Varying a minibinder against a Chloroflexota phosphoribosyltransferase

An arginine at the end of a short helix marked the binding site on the target, a phosphoribosyltransferase from Chloroflexota. A proline and a histidine preceded it, a loop bearing isoleucine and phenylalanine followed it, and a mix of acidic and basic residues lay nearby.

Target sequence: MEKIYLSWQDVERLIVAVIPQLKKQTVDIVLAITRGGIIPGGIIAERLGVLNALVASVDFYSDEAYNLDLPVFMQFPGDNLLQGKRVLIVDDLWDKGREVTAVKERVEQAGGSVSTFVMHYKPHRSIFPDTAPDFYTAITKDWIIYPWELDKNALFGVG

Starting binder sequence: SELDALFDRLIAYAEAGKDDEEELDEILEEIFDALESDPNARRQRSRLADIVDAYFSPEEADAIMEAEYNFLQQ

The binder had 74 residues and faced the target with its third and fourth helices. All structures and binding outcomes here were computed, and none was measured in the lab. Each variant was made from the best design so far, called the template, and compared with it.

1. The first variant combined Q44→E, D53→E and Y69→F. Binder Q44 had grazed target N67, D53 had formed salt bridges with target K96 and R125, and Y69 had rested against target P123 and H124. The prediction was that these changes may render the binder far less potent than the template. No reliable placement on the target emerged. Lengthening an acid or removing a hydroxyl looks mild, but either may have disturbed a close fit, and their effects could not be separated.

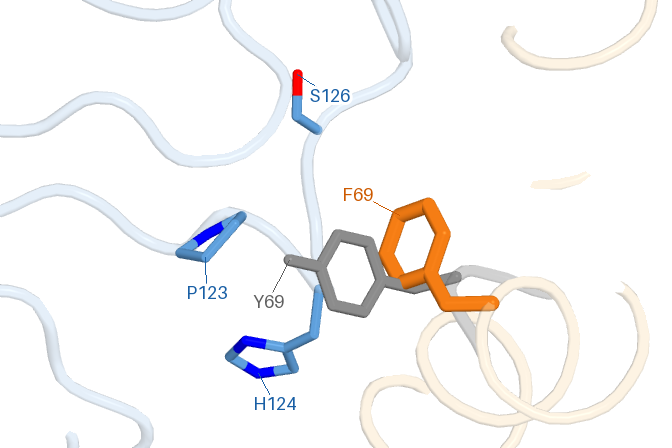
Binder Y69→F near target P123, H124 and S126, with the variant overlaid on the template's pose, the old side chain gray, the new one orange and target residues blue. Throughout, dashed lines are the polar contacts of just the one model drawn; only those that persist from model to model count as bonds in the text.

2. Next came E26→A, M65→F and Y69→D. Binder E26 had no lasting contact with the target, M65 lay against target R125, and Y69 covered target P123 and H124. Against the template, the set was predicted to leave a much poorer binder, with no dependable pose. A short, charged aspartate cannot supply the flat surface of a tyrosine ring, which was one plausible cause.

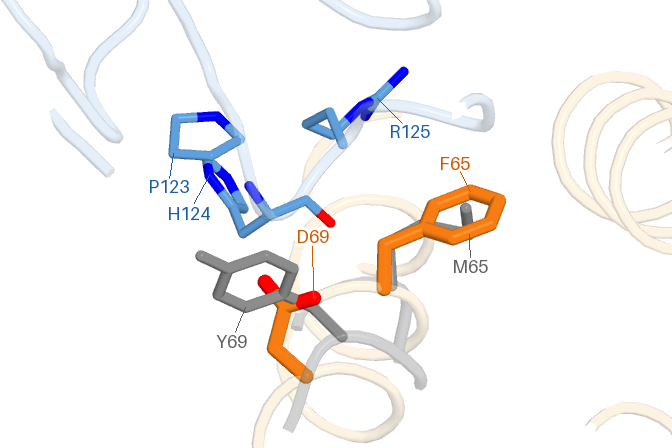
Binder M65→F and Y69→D beside target P123, H124 and R125.

3. E59→P, A61→V and D62→Q all fell in the fourth helix. Binder E59 had touched target M1, A61 had brushed target R125, and D62 had made a hydrogen bond to target H124 and a salt bridge with R125. The computed effect was strongly unfavorable for binding, and the binder's position became uncertain. Glutamine lacks the charge to pair with arginine, which may have mattered, though the other changes could have contributed.

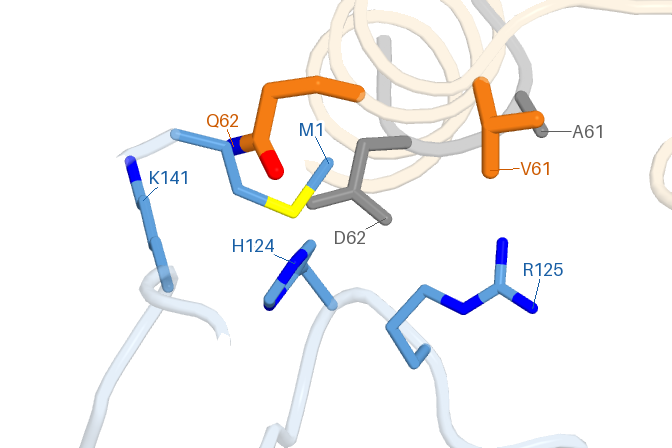
Binder D62→Q and A61→V, overlaid on the template's pose, near target M1, H124, R125 and K141.

4. This variant carried A41→P, R42→V and M65→F. Binder A41 made no regular target contact, R42 paired with target E105 and leaned on F128, and M65 met target R125. The modelled result was a probable impairment, and a large one. V42 kept target F128 but lost the salt bridge, while F65 touched target H124 and R125. Binder R43 also lost its hold on target N67, and R45 left target P129, suggesting that the third helix had shifted, perhaps because of the proline.

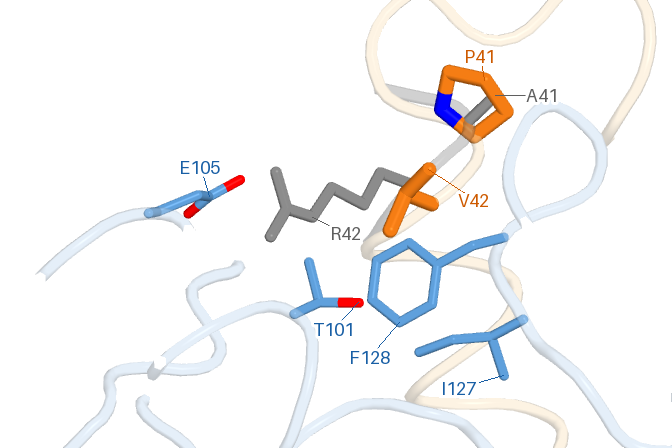
Binder R42→V and A41→P with target T101, E105, I127 and F128.

5. S46→E was tested alone. The binder's serine had hydrogen-bonded to target D69 and R98. By the prediction, this change may make the binder much less potent than the template. E46 formed a salt bridge with target R98 and touched I127, but it also brought a negative charge close to target D69. That repulsion, together with the loss of the serine's hydrogen bonds, probably outweighed the new pairing.

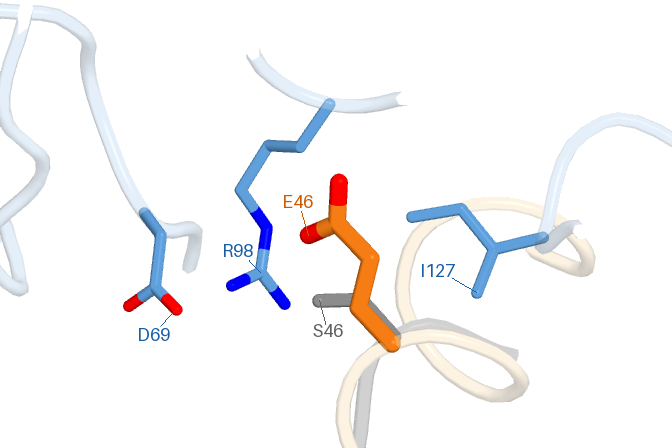
Binder S46→E among target D69, R98 and I127.

6. R45→L, A49→K and Y69→P were introduced together. Binder R45 had lain along target I127 and P129, A49 against target K96, and Y69 against target P123 and H124. The variant was predicted to be a far poorer binder than the template, and it could not be docked with confidence. Likely liabilities included a lysine facing another lysine and a proline within a helix.

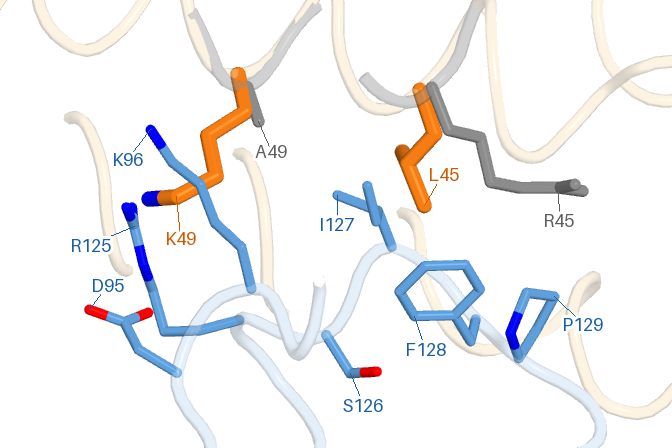
Binder A49→K and R45→L, overlaid on the template's pose, near target K96, R125, I127 and P129.

7. The next changes were R43→Y, R45→E and E59→L. Binder R43 had contacted target N67 and L68 and formed a salt bridge with target D69. Binder R45 had touched target I127 and P129, and E59 had touched target M1. The expected effect on binding was heavily unfavorable, with no trustworthy complex. Glutamate may have been a poor substitute for arginine's long chain against the nonpolar loop, but no change could be singled out.

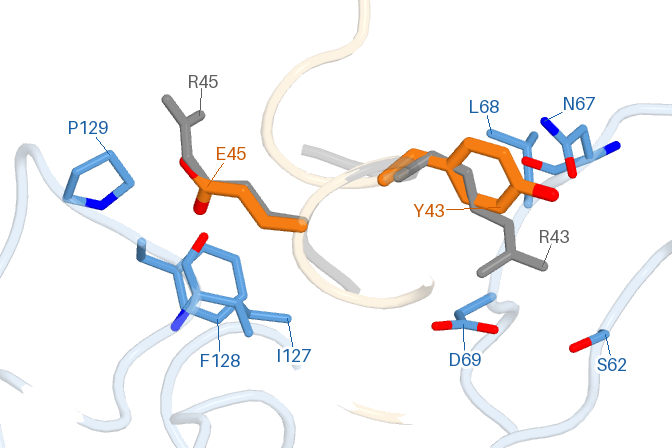
Binder R43→Y and R45→E, overlaid on the template's pose, with target N67, L68, D69, I127 and P129.

8. R45→K, S46→T and L72→F each kept the residue's general character. Binder R45 had met target I127 and P129, S46 had bonded to target D69 and R98, and L72 had rested on target P129. The computation pointed to a severe impairment and gave no settled pose. Shape may have mattered here as well as chemical class, although there were no dependable contacts to confirm it.

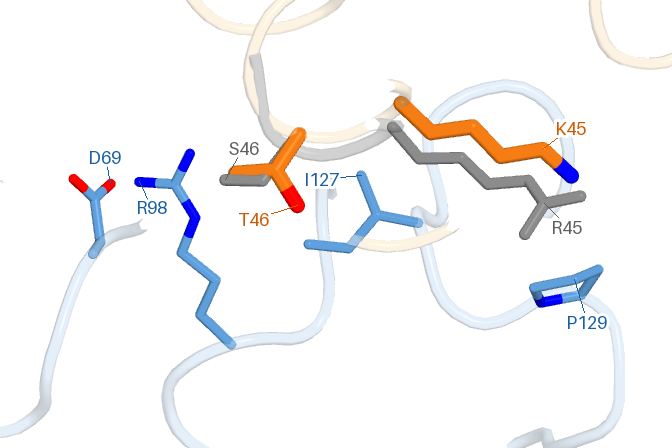
Binder S46→T and R45→K near target D69, R98, I127 and P129.

9. Another variant joined R47→G, A49→V and P58→E. Binder R47 and P58 had only skimmed target N67 and M1, respectively, while A49 sat against target K96. These changes were predicted to render the binder far less potent than the template, and its placement was unresolved. Glycine tends to loosen a helix and branched valine needs more room than alanine, so either could have been responsible.

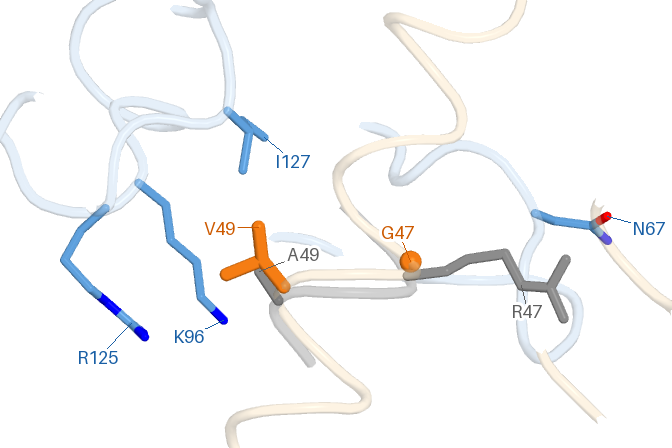
Binder A49→V and R47→G near target N67, K96, R125 and I127.

10. R43→A shortened a single binder side chain, which had touched target N67 and L68, hydrogen-bonded to the N67 backbone and paired with target D69. Against the template, it was predicted to leave binding essentially unchanged. A43 kept only a glancing contact with target N67. The arginine's many interactions apparently added little overall, perhaps because water competes well for exposed polar groups. The template kept R43.

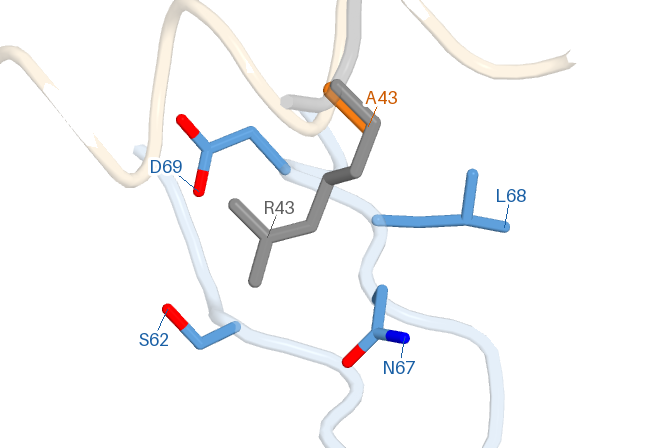
Binder R43→A beside target S62, N67, L68 and D69.

11. E68→R reversed the charge of a residue in the binder's fourth helix that had no persistent target contact. The computed effect was favorable for binding. R68 made no persistent contact in this model either, so the contacts did not explain the gain. The variant became the template.

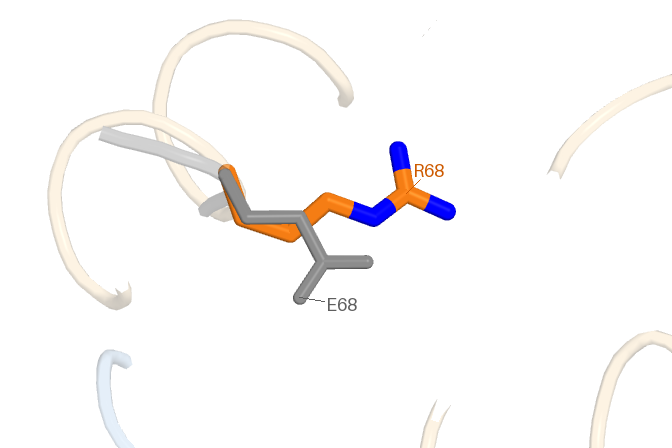
Binder E68→R, with no target residue near enough to be drawn.

12. E26→A, R42→V and Y69→M were made on the new template. Binder E26 was free of regular target contacts, R42 engaged target E105 and F128, and Y69 lay over target P123 and H124. The model indicated a probable impairment. V42 retained target F128 without the salt bridge, M69 reached only target H124, and binder R43 lost its bond to the target N67 backbone. A flexible methionine may have covered the proline and histidine less well than a ring did.

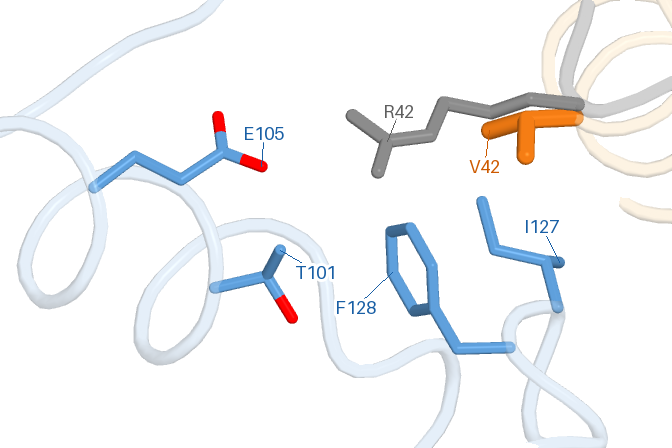
Binder R42→V with target T101, E105, I127 and F128.

13. D53→M, A61→R and D62→S came next. Binder D53 had paired with target K96 and R125, A61 had lightly touched target R125, and D62 had met target M1 and hydrogen-bonded to H124. The prediction was that this set may leave the binder much less potent than the template. The binder took a different pose, with M53 against target F60, P71, F128 and their neighbors, R61 paired with target E105, and S62 out of regular contact. Removing these acids from a basic patch probably undermined the original arrangement.

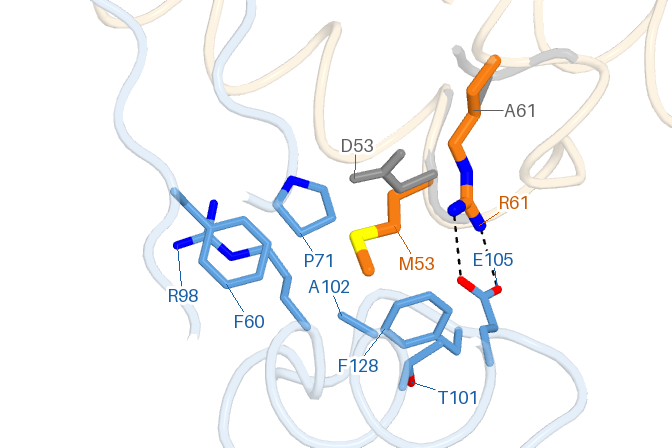
Binder D53→M and A61→R, with the template overlaid on the new pose, near target F60, P71, R98, E105 and F128.

14. L35→I, R42→V and M65→L were combined. Binder L35 had no consistent target contact, R42 bridged to target E105 and touched F128, and M65 lay against target R125. The variant was predicted to be a better binder, and it became the template. V42 now nestled against target I127 as well as F128, L65 stayed on target R125, and I35 remained out of contact. Binder D38 and N40 gained hydrogen bonds to target N67, and R43 reached target E64. Meanwhile, binder R43 gave up its bond to the N67 backbone, and S46 its bonds to target D69 and R98. Since R42→V had also appeared in two losing variants, the gain probably depended on its companions or on this wider resettling.

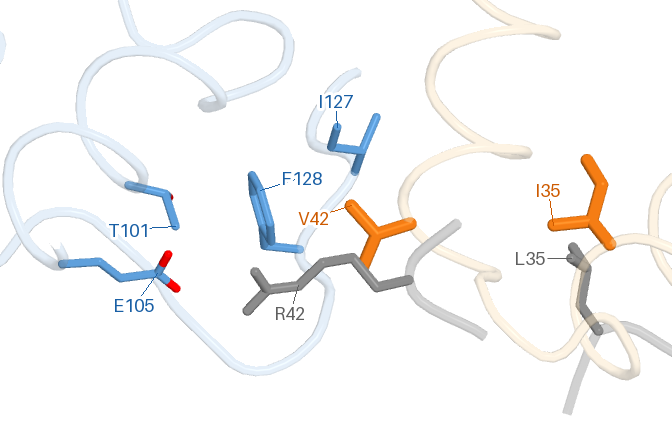
Binder R42→V and L35→I, shown with target T101, E105, I127 and F128.

15. F7→Y, S46→R and E59→D followed. Binder F7 had no sustained target contact, S46 now bonded to target K96 and touched I127, and E59 just reached target M1. The expected effect was favorable for binding, and all three changes passed into the template. R46 formed a salt bridge with target D69 and a hydrogen bond to target S62, and stretched along target K96, R98 and I127. Binder D59 bonded to the backbone of target M1, while Y7 stayed off the interface. Set beside S46→E, this suggested that complementing target D69 mattered more than avoiding the like charge of R98, though S46→R was not tested alone.

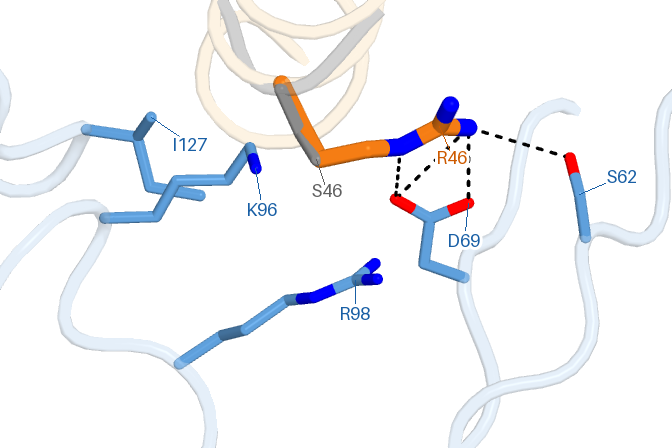
Binder S46→R among target S62, D69, K96, R98 and I127.

16. D53→N, D59→S and D62→P replaced three binder aspartates. D53 had paired with target R125, D59 had bonded to the target M1 backbone, and D62 had engaged target M1, H124 and R125. The modelled outcome was a probable impairment of large size, with no credible pose, so the template stood. Loss of negative charge around target R125 was a likely cause, possibly compounded by the proline's strain on the helix.

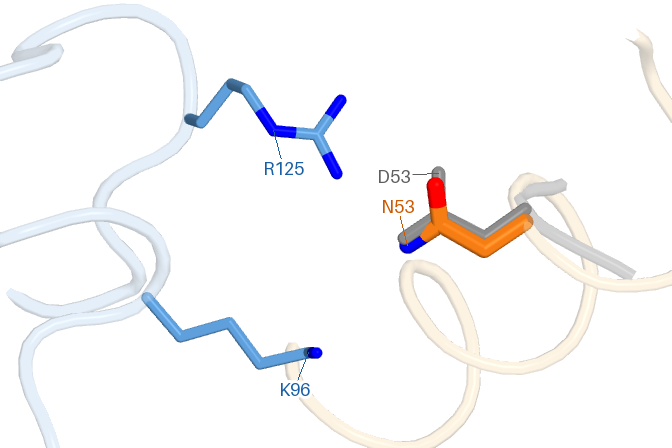
Binder D53→N, overlaid on the template's pose, near target K96 and R125.

The best design overall was variant 15, carrying F7→Y, L35→I, R42→V, S46→R, E59→D, M65→L and E68→R. It was predicted to bind far better than the starting design, with a confidently modelled interface. In this complex, binder R68 did reach the target, hydrogen-bonding to the backbone of R125 and S126.

Final binder sequence: SELDALYDRLIAYAEAGKDDEEELDEILEEIFDAIESDPNAVRQRRRLADIVDAYFSPDEADAILEARYNFLQQ

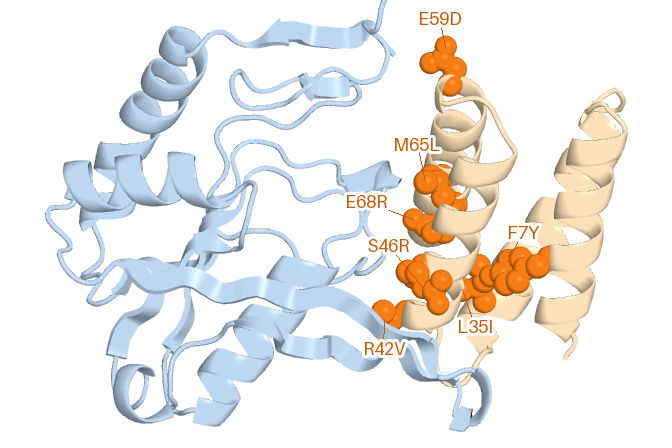
The whole final complex, with the target pale blue, the binder pale orange and the side chains that differ from the start as orange spheres.

The predictions favored aspartates at binder positions 53 and 62 to pair with target R125, with leucine at 65 against that arginine and arginine at 68 nearby. They favored tyrosine at binder 69 over target P123 and H124, and a small alanine at 49 beside target K96. Binder V42, R45 and L72 covered the target loop from I127 to P129, and aspartate at binder 59 met target M1. Much of this rested on grouped changes, so individual contributions remained uncertain.

Facing target D69, the predictions favored arginine at binder 46, and the clearest thing to avoid was glutamate there. Variants that removed the acids around target R125, enlarged binder A49, replaced R45 or Y69, put phenylalanine at 65, or introduced proline or glycine into the contacting helices also fared poorly in the models. Binder R43, for all its contacts, appeared dispensable in the starting design.